The starting design is a 116-residue nanobody, modelled against a universal stress protein from Hyphomicrobiales. Every structure here is computed rather than measured, as is each verdict on whether binding rises, falls or holds.

Target: MAGGKRLLCCVNGSAHAVRAVELACRLGPALGLGLTFLVVNHLRSASGFPPIRALQPEEAKEILDTAVRYARTHGIHDVGAEALEAADVAACVLDYARTRDIEHIVVGTGNPPFIGRLLIGSVSEAIVSGAHCPVTVAR

Starting design: QVQLQESGGGLVQPGGSLRLSCAASGDVSSILFVGWYRQSPGKQRELVATIGAGGYTFHVYSVKGRFTISRENAKNAWYLQMNSLKPEDTGVYYCHADLEDGSDSWGQGTQVTVSS

In silico complex, binder last:
């Protein structure tokens, strides 16, 4: 049995995540793949302090719930969601994709506000470079 | 090219409501997604909410439950319904569109002032 027939859509709280979610919801069905939405909450370490999350747990959950609700409203019922925490976001995504036999990854550009949409951020670039499967950058 | 025009800003008391409008003209079919941003004096412009051509919406956590982005395709217009306004929401609100060719467009901004 091959691993799961799934498309992984990486989402965050940026304006460009809109493109990734909408594109994943078109690509998944077109490729015959179920969808998994993934948020990797970046953990930043400071000496002498507990790690600091980039997102509150409620924010990560809301991002995923909104994406899942959108997918279901558009007739996609084979949809799941995963929230992970990691210091190295790209490595986390790549490890998740490999261990779950993900067949396609969709990411946004990963840019902060006011950075052009045609530029690719370092996390998205690392995912493109390291992925075992096709990657679509939604711009 | 796309031109954006905001309207609907004003002075309102805390707890009040405003509805911002963004009207687009020009090559509107090239719009991939629209966002509302705001800028307080002395601060950087920050995202408030976005809506995609497919209808997916995202609202930043600080406005969730209070603000709602929407669109009216027949009028090439986007809206930001702002309820339960707080003094912290004061600022200039900008409509922003990202286009198919990778370019973007900003409106001129509309002032929202929340004060007692």

Numbering is sequential along each chain, not an antibody scheme. The binder's CDR2 lies against two target helices, one carrying Ala15, Val18, Arg19 and Glu22, the other Ile63, Thr66 and Tyr70. CDR1 meets the first helix, CDR3 reaches the target's Arg117, and framework residues touch the target's Glu58, Glu59, Glu62 and Phe114. Each design is made from and compared with the best so far, called the parent sequence.

The binder's Phe58, in CDR2, rests against the target's Gly13 and Ile63. Is predicted binding better after mutating phenylalanine 58 to serine?

Result: No, it is far worse, and the model cannot place the binder reliably. Serine is probably too small to cover the surface that the ring occupied.

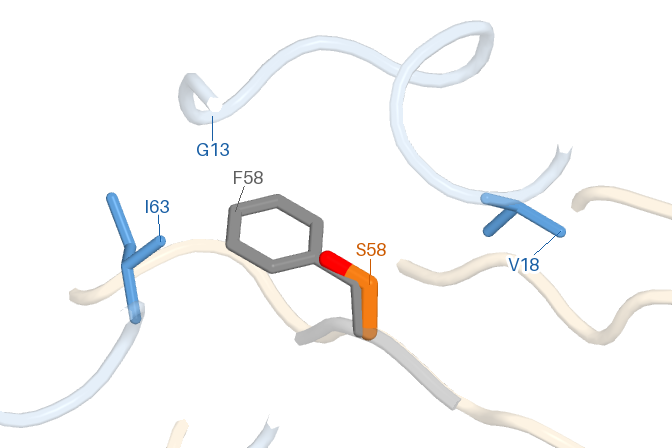
Phenylalanine 58 to serine, overlaid on the parent's pose near Gly13, Val18 and Ile63, with the old side chain gray, the new one orange and target residues blue. In every panel, a dashed line is a polar contact in that particular model; the text goes by what most predictions agree on, which may be fewer bonds.

The binder's Thr57 (CDR2) grazes the target's Thr66, and its Leu99 (CDR3) makes a backbone hydrogen bond to the target's Arg117. With threonine 57 to histidine and leucine 99 to tryptophan, is the design a weaker or stronger predicted partner?

Result: Apparently neither, so the parent stays. Both positions keep their contacts, plausibly because neither contact depends much on the side chain. Elsewhere, the binder gains packing on the target's Ser14 and Val18 but loses Phe114 and the salt bridge to Glu62.

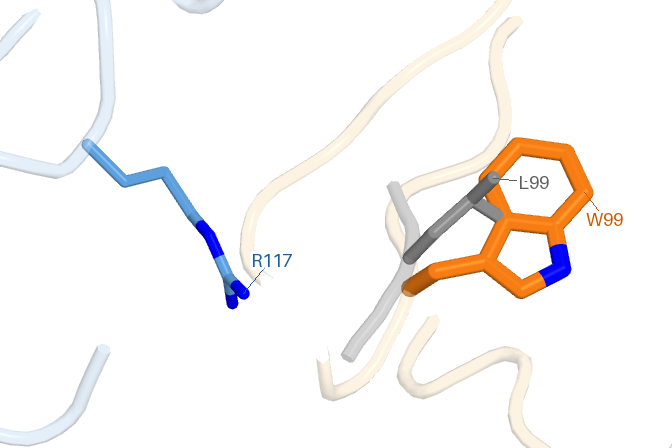
Leucine 99 to tryptophan, with the target's Arg117.

The binder's Phe33, in CDR1, covers the target's Ala15, His16, Arg19 and Arg117, while Phe58 meets Gly13 and Ile63. Do phenylalanine 33 to isoleucine and phenylalanine 58 to leucine improve modelled binding?

Result: No, it stays about the same, and neither is kept. Of those target contacts, Ile33 retains only Arg19 and Leu58 only Gly13. Medium-sized hydrophobic side chains seem sufficient, so neither position appears to require a ring.

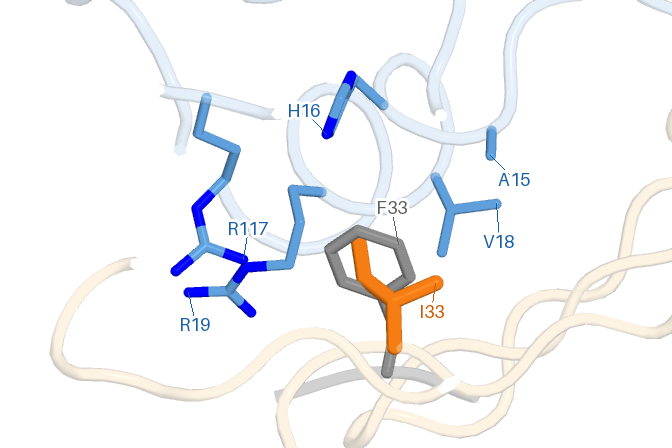
Phenylalanine 33 to isoleucine, with the target's Ala15, His16, Val18, Arg19 and Arg117.

The binder's Tyr56, in CDR2, nestles among the target's Val18, Val21, Glu22, Thr66, Ala67 and Tyr70, and its backbone hydrogen-bonds to Glu22. The binder's Asp101, in CDR3, has no lasting contact. Is the design with tyrosine 56 to glutamine and aspartate 101 to serine a better predicted binder than its parent?

Result: No, it is a far poorer one, with no dependable pose. The mutations are not separated, but the tyrosine is the likelier cause: flexible, polar glutamine is a poor substitute for a ring wedged between helices.

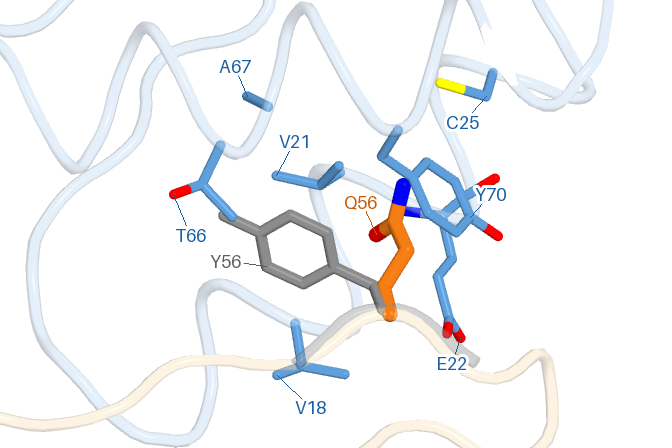
Tyrosine 56 to glutamine, overlaid on the parent's pose among the target's Val18, Val21, Glu22, Thr66, Ala67 and Tyr70.

The binder's Gly52, in CDR2, just brushes the target's Val18 and Glu22. If glycine 52 to serine is introduced, does computed binding go down?

Result: Yes, it drops sharply, and no convincing complex forms in the model. There may be no room for a side chain here, or the loop may need a backbone shape that glycine adopts most easily.

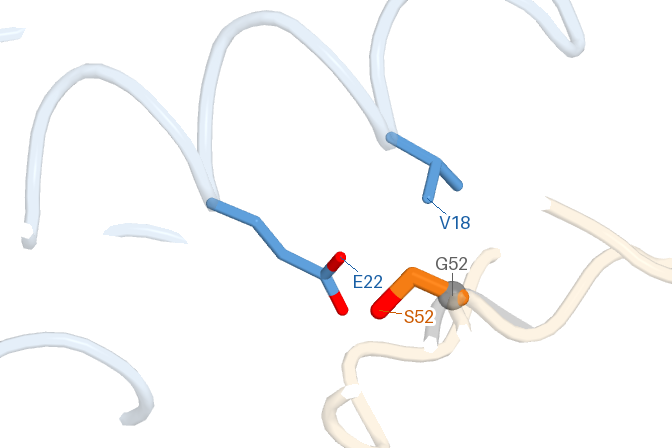
Glycine 52 to serine, overlaid on the parent's pose beside the target's Val18 and Glu22.

The backbone of the binder's Gly54, in CDR2, hydrogen-bonds to the target's Glu22 and Tyr70, while Asp101 has no steady partner. Would glycine 54 to glutamate with aspartate 101 to glycine hurt the predicted grip?

Result: No, they improve it, and both enter the parent sequence. Glu54 keeps the backbone bond to the target's Glu22, loses the one to Tyr70, and forms a salt bridge with Arg26. That attraction may outweigh the like charge of nearby Glu22. Gly101 skims the target's Arg139, and the binder's Leu32 shifts from Arg19 to Arg139, so either mutation could contribute.

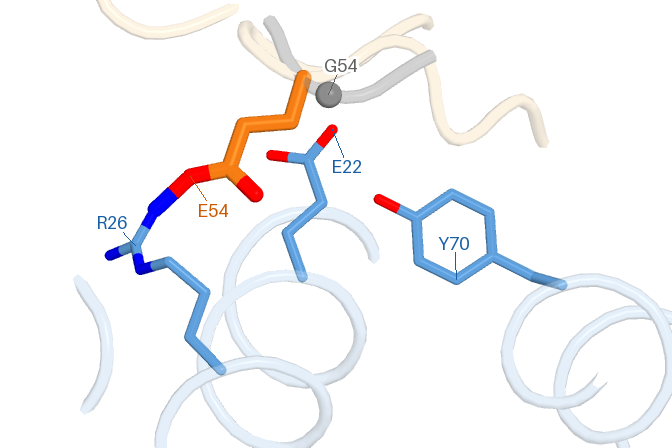
Glycine 54 to glutamate, with the target's Glu22, Arg26 and Tyr70.

The binder's Leu32, in CDR1, now leans on the target's Arg139, and Glu54 engages Glu22 and Arg26. Is modelled binding better after leucine 32 to serine and glutamate 54 to tyrosine?

Result: No, it is much worse. Ser32 has no stable contact. Tyr54 hydrogen-bonds to the target's Arg26 and regains the backbone bond to Tyr70, but cannot form a salt bridge. The binder's Phe33 and Thr50 also leave the target's Val18. Lost charge pairing and lost packing may both matter.

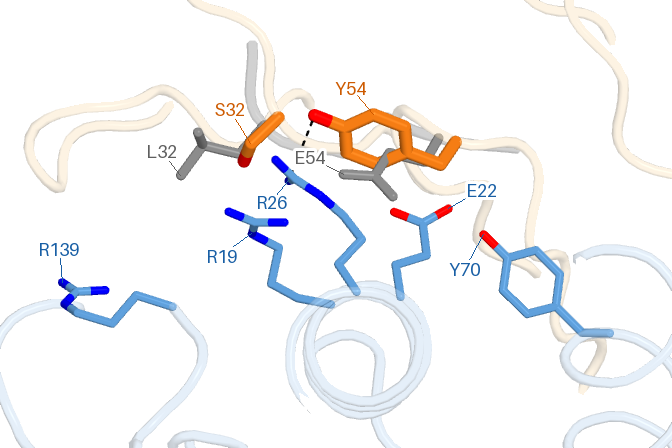
Glutamate 54 to tyrosine and leucine 32 to serine, with the target's Arg19, Glu22, Arg26, Tyr70 and Arg139.

In the parent, the binder's Phe33 covers the target's Ala15, His16, Val18 and Arg19, and Tyr56 sits between the helices. Do phenylalanine 33 to serine and tyrosine 56 to glutamine make a weaker or stronger predicted partner?

Result: Far weaker, it appears, and the binder's placement becomes uncertain. Replacing both rings with polar groups probably removes too much hydrophobic packing. Gln56 is common to this design and an earlier one that lost its pose.

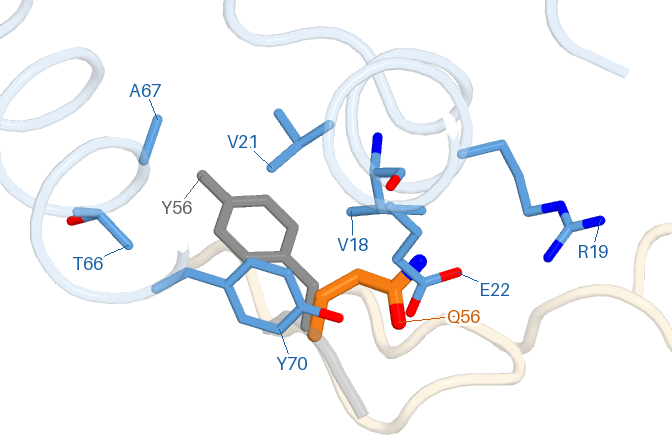
Tyrosine 56 to glutamine, overlaid on the parent's pose among the target's Val18, Arg19, Val21, Glu22, Thr66, Ala67 and Tyr70.

The binder's Glu54 pairs with the target's Arg26, and Tyr56 spans from Val18 to Tyr70. Do glutamate 54 to alanine and tyrosine 56 to alanine raise computed binding?

Result: No, it falls steeply, leaving no trustworthy pose. Alanine can still offer backbone hydrogen bonds, but a methyl group supplies neither the charge nor the bulk, which suggests that the backbone alone cannot hold this loop in place.

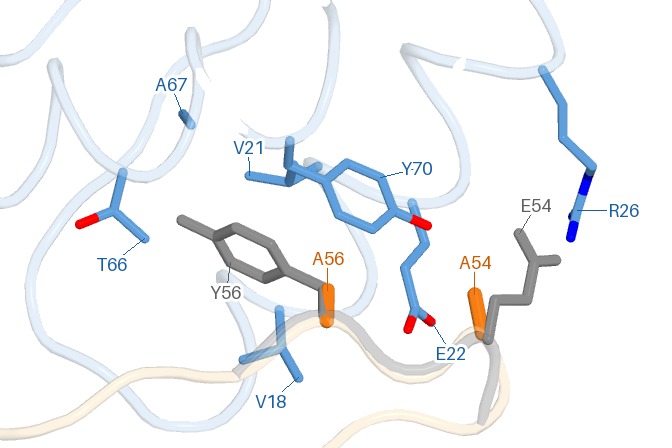
Tyrosine 56 and glutamate 54 to alanine, overlaid on the parent's pose near the target's Val18, Val21, Glu22, Arg26, Thr66, Ala67 and Tyr70.

The binder's Phe33 lies over the target's Ala15, His16, Val18 and Arg19, and Gly102, in CDR3, lightly touches Arg139. Is the design with phenylalanine 33 to serine and glycine 102 to aspartate expected to bind better than its parent?

Result: No, it is a poorer binder. Ser33 reaches only the target's Arg19. Asp102 gains a salt bridge to the target's Arg139 and a backbone bond to Arg117, and the binder's Asp98 pairs with Arg19, while Leu32 leaves Arg139. The new charge pairs apparently fail to repay the lost packing.

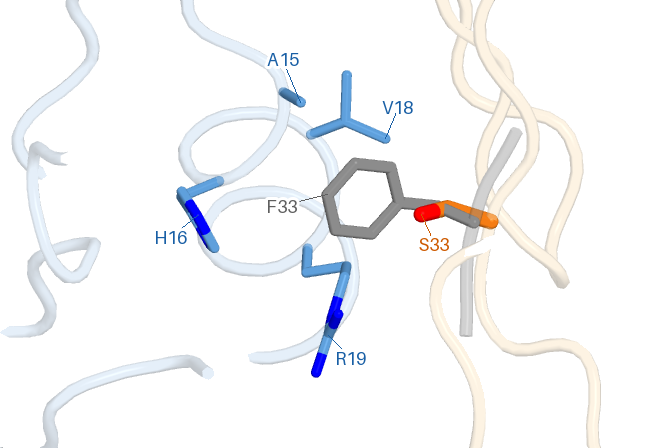
Phenylalanine 33 to serine, with the target's Ala15, His16, Val18 and Arg19.

The binder's Leu32 rests on the target's Arg139, and Phe58 on Gly13 and Ile63. With leucine 32 to glutamine and phenylalanine 58 to methionine, does predicted binding go down?

Result: No, it holds steady, and the parent is unchanged. Gln32 only grazes the target's Arg19 and Arg139. Met58 meets the target's Gly13, Ala17 and Val18, and Tyr56 gains a hydrogen bond to the backbone of Ala67. Methionine's flexible chain seems to fill the space adequately.

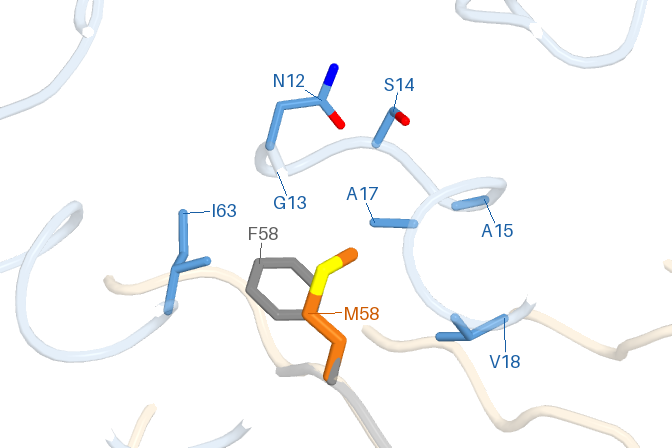
Phenylalanine 58 to methionine, with the target's Asn12, Gly13, Ser14, Ala15, Ala17, Val18 and Ile63.

The binder's Phe33 still covers the target's Ala15, His16, Val18 and Arg19, and Phe58 still meets Gly13 and Ile63. Would phenylalanine 33 to leucine with phenylalanine 58 to histidine hurt the modelled grip?

Result: No, they improve it, and both are carried forward. Leu33 keeps the target's Ala15, Val18 and Arg19. His58 gives up Ile63 but both packs against Gly13 and hydrogen-bonds to its backbone, which phenylalanine's side chain cannot do. The binder's Tyr56 and Asp98 gain hydrogen bonds to the target's Ala67 backbone and His16 respectively, and Tyr37 reaches Phe114. Retained packing plus added polar bonds may explain the gain, though neither mutation is tested alone.

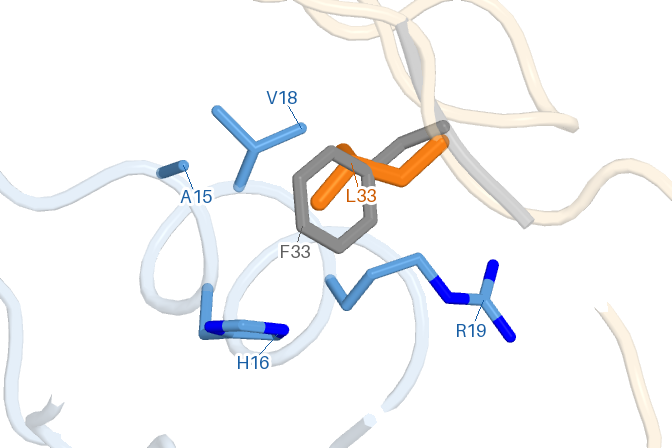
Phenylalanine 33 to leucine, with the target's Ala15, His16, Val18 and Arg19.

The binder's Thr50, in CDR2, sits against the target's Ala15 and Val18. Is predicted binding better after threonine 50 to alanine?

Result: Better, yes, and Ala50 joins the parent sequence. It touches only the target's Ala15, and the binder loses Tyr37's contact with Phe114 and the salt bridges from Asp98 and Asp104 to Arg117. The contacts do not explain the gain, though a small nonpolar residue may fit more comfortably here.

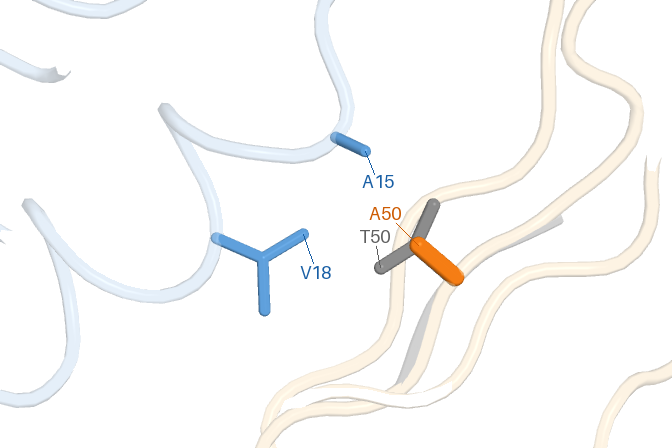
Threonine 50 to alanine, with the target's Ala15 and Val18.

The binder's Leu33 contacts the target's Ala15, Val18 and Arg19, and Ser103, in CDR3, brushes Arg139. Do leucine 33 to proline and serine 103 to histidine make a weaker or stronger computed partner?

Result: Much weaker, it appears. Pro33 keeps only the target's Arg19, and His103 merely skims Arg117. The binder's hydrogen bonds from Tyr56 to Ala67 and from Leu99 to Arg139 disappear. Ile33 was tolerated with equally sparse contact, so proline's backbone constraint may be the problem, although His103 could share responsibility.

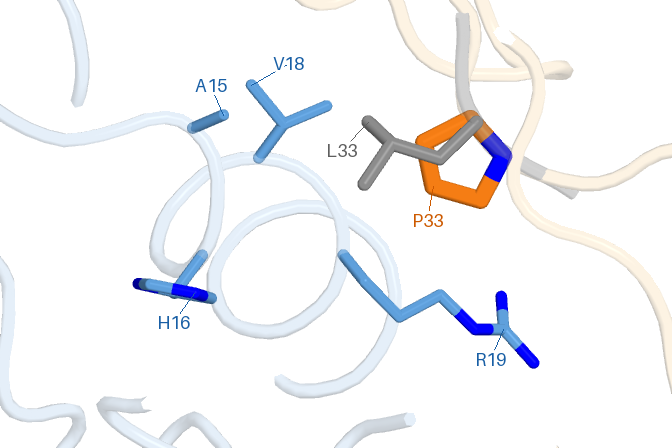
Leucine 33 to proline, with the target's Ala15, His16, Val18 and Arg19.

The binder's Gly55, in CDR2, makes a backbone hydrogen bond to the target's Glu22. Does glycine 55 to aspartate improve predicted binding?

Result: No, it stays about level, and glycine is retained. Asp55 keeps the same bond, and the binder's Glu54 gains a backbone bond to the target's Tyr70. The added carboxylate finds no partner and presumably faces solvent.

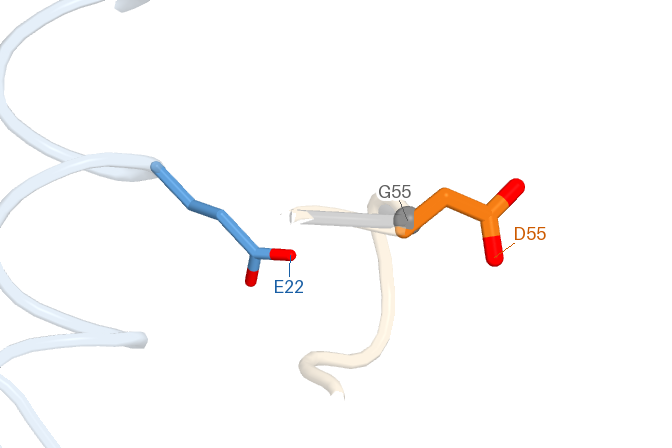
Glycine 55 to aspartate, with the target's Glu22.

The binder's Ile51, in CDR2, makes only glancing contact with the target's Val18. Is the isoleucine 51 to proline design a better predicted binder than its parent?

Result: No, it is far poorer, and the model finds no settled pose. So slight a contact cannot readily explain this. Proline more likely distorts the strand that positions CDR2.

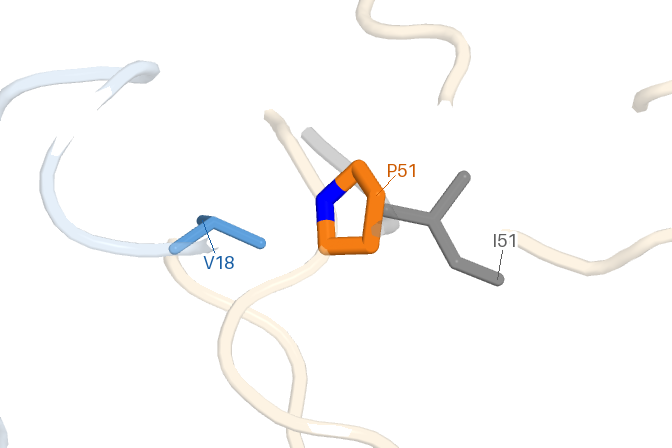
Isoleucine 51 to proline, overlaid on the parent's pose beside the target's Val18.

The best design overall carries Leu33, Ala50, Glu54, His58 and Gly101. It is predicted to bind far better than the start, with a confidently modelled interface.

Final design: QVQLQESGGGLVQPGGSLRLSCAASGDVSSILLVGWYRQSPGKQRELVAAIGAEGYTHHVYSVKGRFTISRENAKNAWYLQMNSLKPEDTGVYYCHADLEGGSDSWGQGTQVTVSS

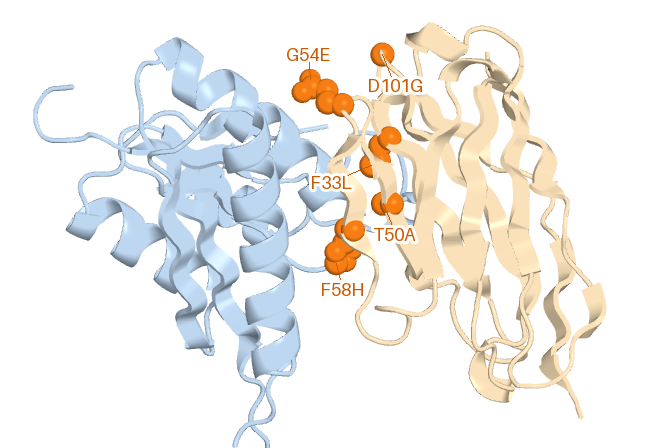
The whole final complex, with the target pale blue, the binder pale orange and side chains that differ from the start as orange spheres.

For this target, the predictions favor a CDR2 that offers backbone hydrogen bonds from positions 53 to 56 to the target's Glu22 and sets Tyr56 between the helices. Every design lacking that tyrosine fares far worse, though each carries a second mutation. Around it, they favor glutamate at binder position 54, facing the target's Arg26, along with alanine at 50 and glycine at 52. Position 58 appears to need moderate bulk against the target's Gly13, with histidine adding a hydrogen bond. Position 33 suits a hydrophobic side chain such as leucine over the target's Ala15, Val18 and Arg19. At the edges, the binder's Leu32, Asp98 and Leu99 meet the target's Arg139, and the framework reaches Glu58, Glu59, Glu62 and Pro113.

The predictions argue against serine at binder positions 52 and 58 and proline at 51 and, less certainly because other mutations accompany them, against serine or proline at 33 and glutamine or alanine at 56. They also suggest that extra salt bridges at the edge are a poor trade for packing at the center.